# Substitutions in a nanobody designed against BrxF

The target was BrxF, a P-loop-containing protein of the bacterial BREX-3 system: MGIIIKSNMLAAEKDTYRLLVYCSAPSNIRDNAISINTKLAEKLLPLKPSRRTIRLEKCFNEIIDSIPEKSVIKDIDVLFNPDYKIDVFKMLTVSCKRKKFDLIWSGKLEDNSLVYSEEGLPDYHKYEIDCYDIVCVV

The starting binder was a 116-residue nanobody (VHH): EVQLQASGGGLVQAGGSLRLSCAASRSIFNFLMMGWYRQAPGKQRELVASIFMLAKPHYPDSVKGRFAISRDNAENTVYLQMNSLKPEDTAVYYCNTRANVTRRFWGQGTQVTVSS

Computed backbone of the complex, before any changes:
Amino acid sequence: MGIIIKSNMLAAEKDTYRLLVYCSAPSNIRDNAISINTKLAEKLLPLKPSRRTIRLEKCFNEIIDSIPEKSVIKDIDVLFNPDYKIDVFKMLTVSCKRKKFDLIWSGKLEDNSLVYSEEGLPDYHKYEIDCYDIVCVV
Amino acid sequence: EVQLQASGGGLVQAGGSLRLSCAASRSIFNFLMMGWYRQAPGKQRELVASIFMLAKPHYPDSVKGRFAISRDNAENTVYLQMNSLKPEDTAVYYCNTRANVTRRFWGQGTQVTVSS
């Protein structure tokens, strides 16, 4: 299942189909990454609010289809909208197996979990790494 | 950089209503989350309303049904409509926005005092 590796071990993971999650990314990787928030919001905004959850994965996959294989993506905050009630990392791992990409994680890595936002806030999510087929890079 | 200014506070009788405004110095169209927090003397700041990009508003049980958050992108302003006010709603109210999960901007507060 999911593992945590240090950045100096990254070369060994470049041939995997697993989602690579940068928990700390160098500026050259971050600056060249493709930002998702605006692209995804533009696809969802024309839809009635009641349809956005149903179409979310399709809209995300359309964006992934439009970018080069093995692209690094960033800024996926729209996926954590509390109305969508989806398991974001399950969706991401499925999408990554379909067309490979890497992810820059803007949240935290705490105690073998990826943590988005803060307890008490409506967009708070905690993802135990062992539950997902991912490689977290520190 | 975003500057936020909350206004519209004041003194109101219990059961009354008040509308707070939060004006942003820059466009709020693509901000991740806008929210209202309050802080009573001796207490920690607590969330009372939030609106995530493209989402329904969220409220804690203590204010649900009485408070309503809304946004006006043309005016770069977020509002908090407060109805059926109680003395325990007395606090300094702050607006907040997040550009992403780690970058937050706070406005100066506006005092709301609810007398019995």

Numbering runs sequentially along each chain and follows no antibody scheme. Nothing was measured experimentally; all structures and binding effects were computed.

The site included a nonpolar helical patch at target A41, L44 and L45, a stretch from D77 to D83, and another from Y116 to D123. Of the nanobody's three binding loops, CDR1 met target D77, CDR2 reached from the helical patch to P122 and D123, and CDR3 lay against S106, Y116 and their neighbours. Each step modified the reference, meaning the best design so far.

## Step 1: S50N + R98Y

In CDR2, S50 grazed target P122. In CDR3, R98 hydrogen-bonded to target S117 and formed a salt bridge with D123. The variant was predicted to bind less tightly than the reference. It had no reliable pose, but tyrosine cannot replace arginine's positive charge, so losing the salt bridge plausibly contributed.

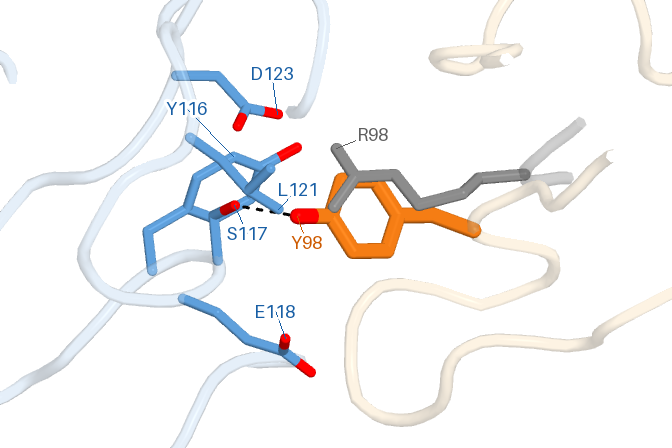
R98Y is shown near target S117 and D123, with the old side chain gray, the new one orange and target residues blue. In every panel, a dashed line is a polar contact in that particular model; the text follows the consensus of the predictions, so the two can differ.

## Step 2: S50R + F52N

Binder S50 lay at the edge of target P122, while F52 in CDR2 rested against target F80, N81, P82 and D123. Computed binding deteriorated versus the reference. The new geometry was uncertain; a small, polar asparagine may have given up useful aromatic packing, or arginine may have crowded position 50.

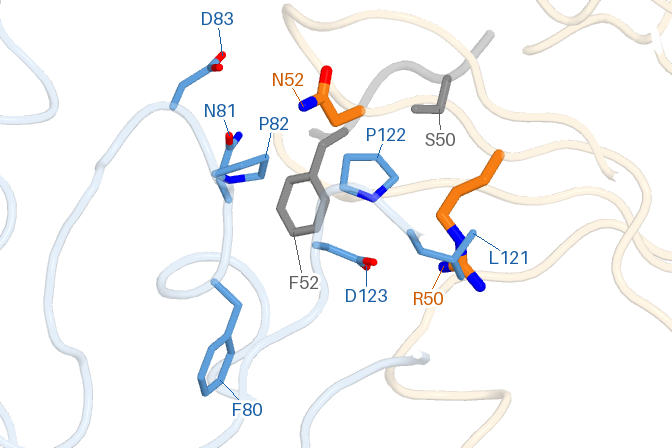
F52N and S50R are shown with target F80, N81, P82 and P122.

## Step 3: F29L + L54M

In CDR1, F29 brushed target L45. In CDR2, L54 sat against target A41, L44 and L45 and made a backbone hydrogen bond to N81. Predicted affinity was essentially flat, so the reference stayed.

Binder M54 covered the same patch plus target V78, without the hydrogen bond. Binder L29 made no lasting contact, and F52 lost its packing against target F80 and N81. Flexible, nonpolar methionine seemed an adequate stand-in for leucine.

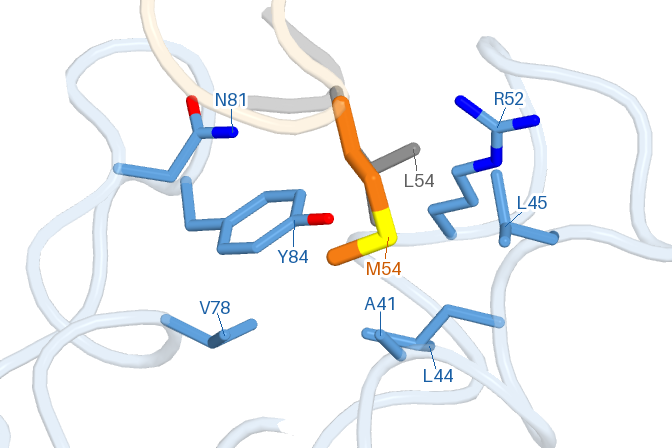
L54M is shown with target A41, L44, L45 and V78.

## Step 4: L54Y + K56D + R98I + R104Q

Binder L54 occupied the helical patch, and nearby K56 met target D83 through packing and a backbone hydrogen bond. In CDR3, R98 and R104 formed salt bridges with target D123 and E118, respectively. The modelled affinity of this combination trailed that of the reference. No dependable pose emerged. Placing aspartate near target D83 and removing binder R98 were both plausible costs on this acidic surface.

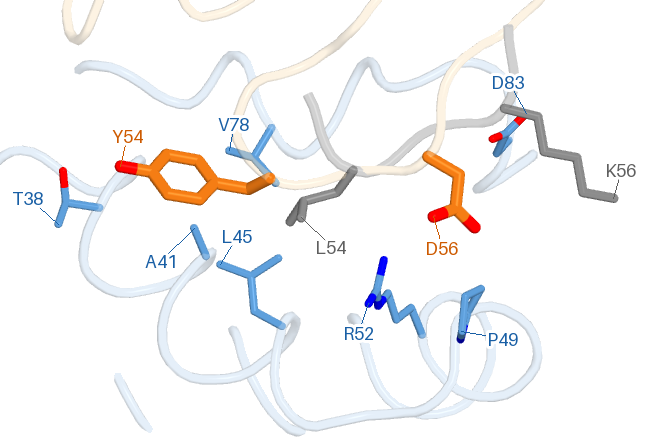
L54Y and K56D are shown with target A41, L45, R52 and D83.

## Step 5: L54I + R104V

Binder L54 touched target A41, L44 and L45, and binder R104 paired with target E118. Against this variant, the reference was expected to remain the better binder. The variant could not be placed with confidence. Isoleucine branches closer to the backbone than leucine and may have fitted the patch poorly, although R104V could also have been responsible.

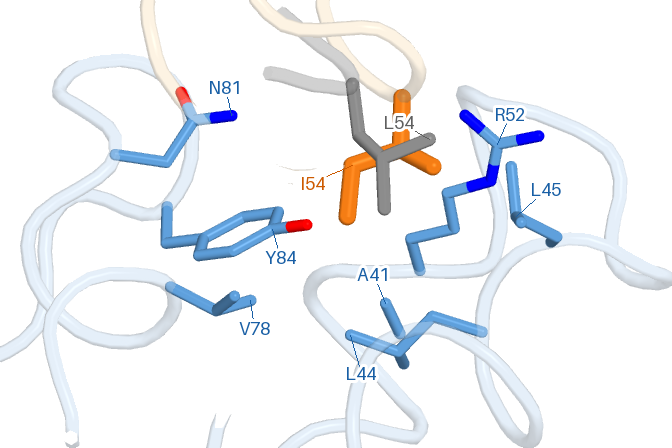
L54I is shown with target A41, L44, L45 and N81.

## Step 6: F29L + F52T + L54Y + R98Y

Binder F29 and L54 lay at the helical patch, F52 against target F80 to P82, and R98 against target S117 and D123. This variant was predicted to bind more weakly than the reference, which was still the starting design. With no trustworthy pose and several contacting side chains replaced together, the cause could not be assigned.

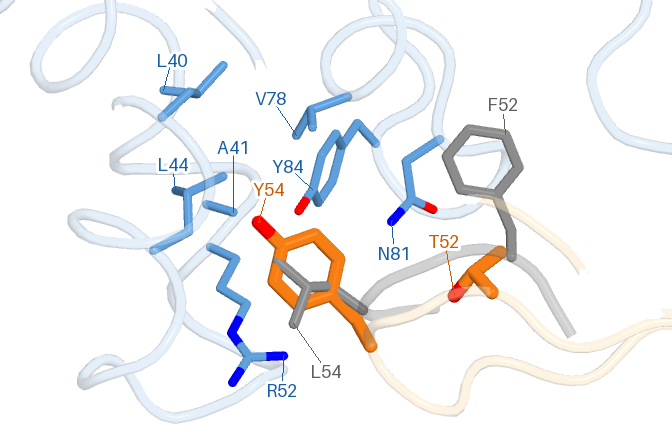
L54Y and F52T are shown on the earlier design's pose, with target A41, L44, V78 and N81.

## Step 7: M53L + H58Y + A99L + T102S

In CDR2, M53 made a backbone hydrogen bond to target N81, and H58 leaned on target P122. In CDR3, A99 had no consistent contact and T102 grazed target S106. Computed binding improved, and the variant became the reference.

Binder L53, Y58 and S102 kept their predecessors' contacts, and L99 just reached target N37. Binder F52 traded target F80 and N81 for P122. Tyrosine may have offered proline a broader ring to rest on, but no substitution was tested alone.

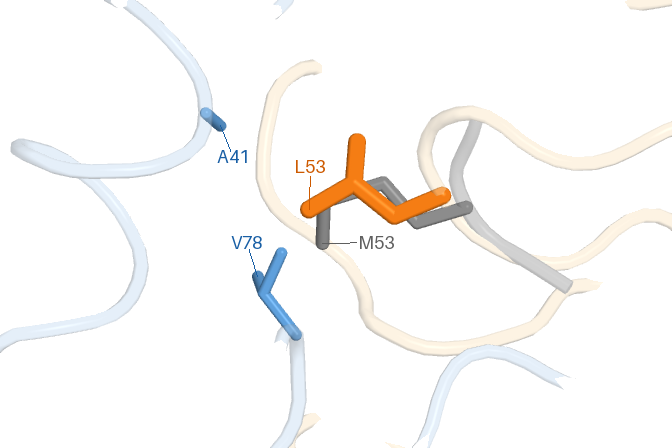
M53L is shown with target A41 and V78.

## Step 8: L32A + Y58Q

In CDR1, L32 packed against target D77, while binder Y58 lay on target P122. Predicted affinity stayed about level, and the pair was not carried forward. Both new residues kept those contacts, and binder L54 gained a backbone hydrogen bond to target Y84. In this background, neither large side chain appeared essential, though opposing effects could have cancelled.

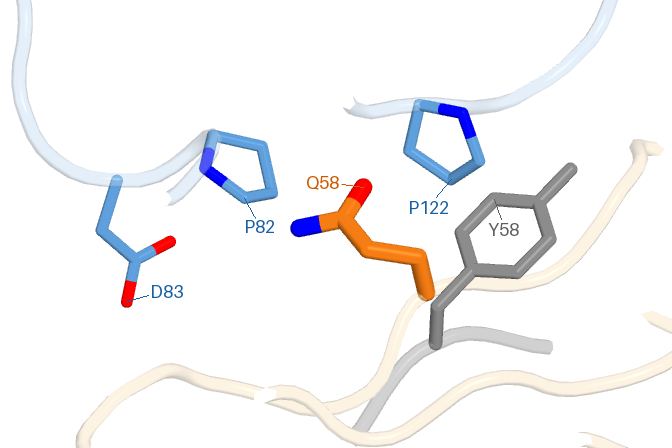
Y58Q is shown with target P82, D83 and P122.

## Step 9: M33W + R104E

In CDR1, M33 had no stable contact with the target, whereas binder R104 formed the salt bridge to target E118. The predicted affinity conferred by this pair far exceeded that of the reference, and both substitutions were kept.

Binder W33 now lay against target P122 and D123. Framework residue L47 also reached target P122, while binder F52 left that proline and regained target F80 and N81. Binder E104 made no persistent contact, so the salt bridge was apparently dispensable here. The large indole ring probably filled unused space at the interface, although its effect was not separated from that of R104E.

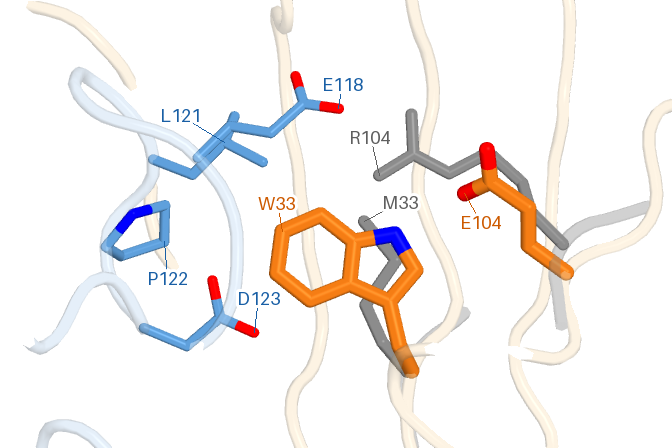
M33W and R104E are shown with target E118, L121, P122 and D123.

## Step 10: S50Q + L53F

Binder S50 only skimmed target P122, and binder L53 held the backbone hydrogen bond to target N81. With these substitutions made, the reference was expected to be the better binder by far.

Binder Q50 packed against target P122, which lost its contacts with binder W33 and L47. Similarly, F53 kept the hydrogen bond but took over target A41 from binder L54. The larger side chains seemed to displace well-placed neighbours, a reminder that a new contact can cost more than it adds.

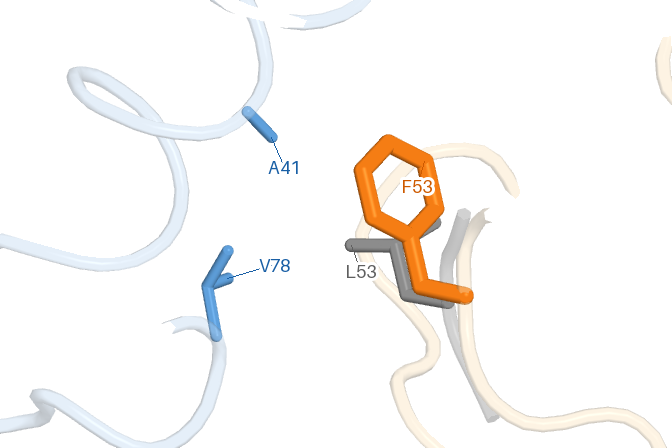
L53F is shown with target A41 and V78.

## Step 11: N30S + Y58Q

In CDR1, N30 had no regular partner on the target, and binder Y58 rested on target P122. The variant was predicted to bind much less tightly than the reference.

Binder S30 remained unengaged, Q58 still met target P122, and F52 added target D77, so the contacts did not explain the drop. Y58Q had been tolerated in step 8. The ring may have mattered more once W33 shared the proline, or the accompanying substitutions may have made the difference.

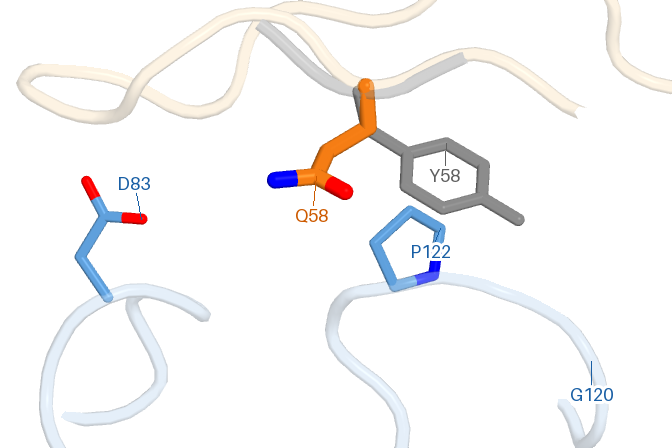
Y58Q is shown with target D83, G120 and P122.

## Step 12: L32F + Y58V

Binder L32 and Y58 contacted target D77 and P122, respectively. Modelled binding deteriorated sharply versus the reference. Both replacements kept the same partners, leaving the cause unclear. Phenylalanine may have been too bulky at position 32, and a cost for removing tyrosine would agree with step 11.

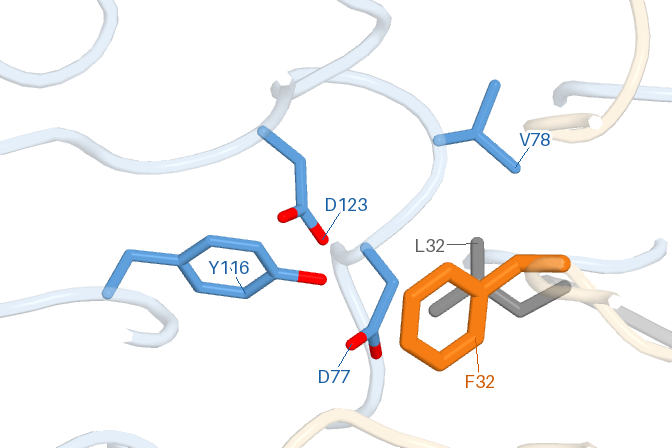
L32F is shown with target D77, V78, Y116 and D123.

## Step 13: L53V + R98Y

Binder L53 bonded through its backbone to target N81, and binder R98 paired with target D123. Predicted affinity was far down on the reference, and no reliable pose was found. Every variant lacking R98 had fared worse, suggesting that its charge mattered, although each carried other substitutions too.

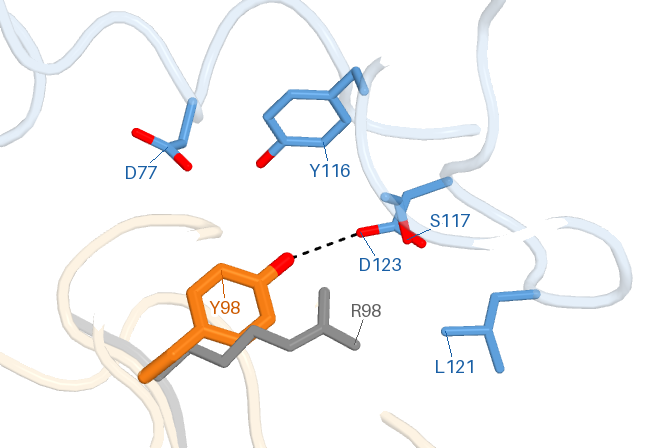
R98Y is shown with target D77, Y116, S117 and D123.

## Step 14: L32V + N100T

Binder L32 lay against target D77, and N100 in CDR3 hydrogen-bonded to target D75. The computed affinity of this variant exceeded that of the step 9 reference, which it replaced.

Binder V32 retained its contact, T100 exchanged the hydrogen bond for packing against target D75 and D77, and binder F52 also reached D77. The compact, branched side chains may together have allowed a closer fit around that aspartate.

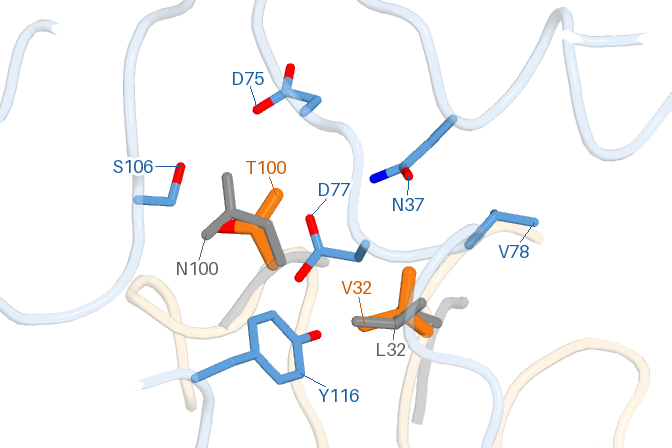
N100T and L32V are shown with target N37, D75, D77 and V78.

## Step 15: F52W + A55N

Binder F52 spanned target D77, F80, N81, P82 and D123, while A55 in CDR2 lightly touched target N81 to D83. Had this pair been adopted, the predicted binding would have fallen far short of the reference's.

Binder W52 kept only target P82 and D123. Binder N55 hydrogen-bonded to target N81, but L53 and L54 lost their backbone bonds to it. L54 instead gained a backbone bond to target R52 and packing against L45, and binder W33 lost target D123. The added bulk probably shifted CDR2 out of its seat.

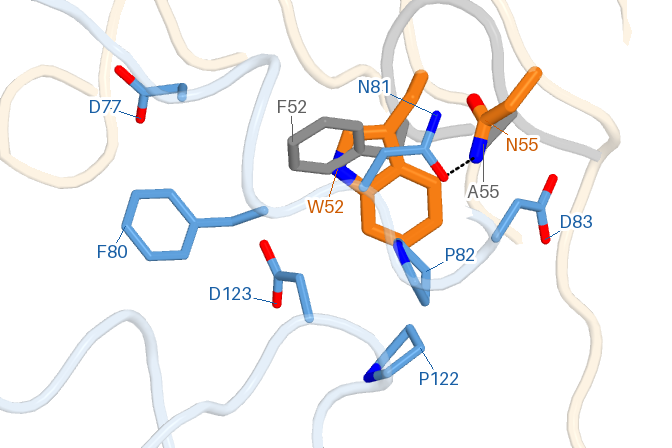
F52W and A55N are shown with target F80, N81, P82 and D123.

## Step 16: K56Y + S102N

Binder K56 packed against target D83 and made a backbone hydrogen bond to it, while binder S102 sat against target S106. The variant was predicted to bind about as tightly as the reference, which was retained. All these contacts survived, suggesting that position 56 relied more on its backbone than on a positive charge.

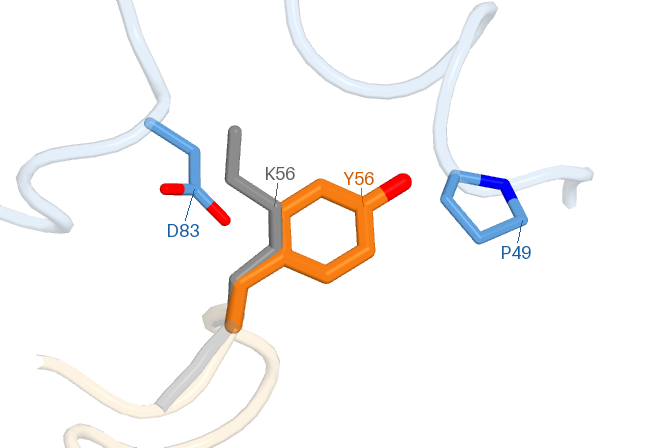
K56Y is shown with target P49 and D83.

## Step 17: N30S + F31L + F52H + E104Q

Binder N30 grazed target T38, binder F31 and E104 had no steady partners, and F52 covered the surface around target P82. Computed binding deteriorated greatly versus the reference.

Binder H52 lacked the contacts with target D77 and F80, and the other new residues made no lasting contact. Elsewhere, binder L47, R98 and T100 lost interactions with target P122, S117 and D77, respectively, while binder F29 gained target A41 and E42, and V32 gained target N37. The smaller, more polar ring at position 52 was a likely contributor, though it was not isolated.

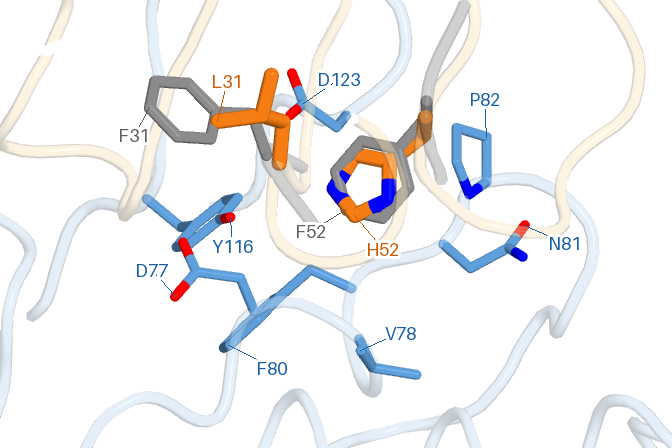
F52H and F31L are shown with target D77, F80, N81 and P82.

## Step 18: V32I + W33L + L53P + L54G

Binder V32 met target D77, and W33 covered target P122 and D123. Binder L53 and L54 made backbone bonds to target N81, with L54 also touching target A41 and L44. Predicted affinity dropped steeply, and the reference stood.

The pose was too uncertain to interpret. Proline lacks a backbone NH, glycine has no side chain to pack, and leucine is smaller than tryptophan, so several interactions may have been lost together.

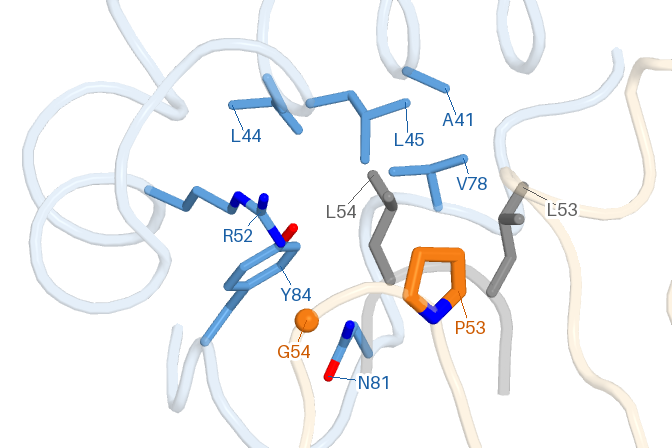
L54G and L53P are shown with target A41, L44, L45 and N81.

## The final design

The best design overall came from step 14: EVQLQASGGGLVQAGGSLRLSCAASRSIFNFVWMGWYRQAPGKQRELVASIFLLAKPYYPDSVKGRFAISRDNAENTVYLQMNSLKPEDTAVYYCNTRLTVSREFWGQGTQVTVSS

It carried L32V + M33W + M53L + H58Y + A99L + N100T + T102S + R104E. It was predicted to bind far better than the starting nanobody, and its interface was modelled with confidence.

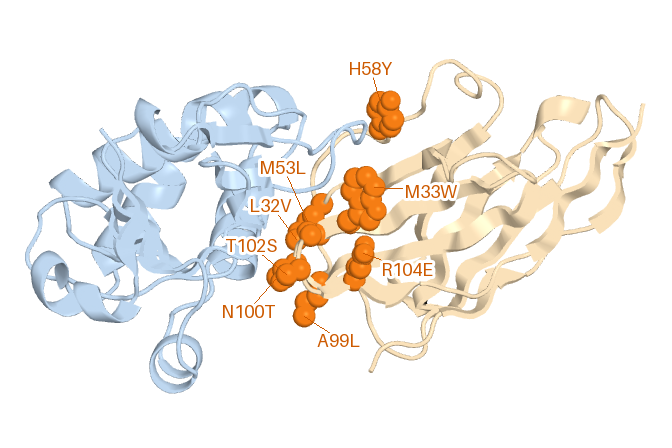
The final complex is shown with the target pale blue, the binder pale orange and the side chains that differ from the start as orange spheres.

## What this target wanted from a binder

The predictions favored aromatic and nonpolar side chains around target P122 and D123, supplied by binder W33, L47 and Y58. They also favored phenylalanine at binder position 52 and leucines at 53 and 54, whose backbones bonded to target N81. In CDR3, R98 provided a positive partner for target D123, and V101 lay against target S106, Y116 and S117. Compact binder residues V32 and T100 suited the surface around target D77. Binder position 54 tolerated methionine, 56 tolerated tyrosine, and 104 did not need its salt bridge.

The predictions disfavored replacing binder F52 or R98, enlarging S50, crowding CDR2 at 53 or 55, and removing Y58 once W33 was present. Because substitutions always came in groups, each of these single-position preferences remains an inference.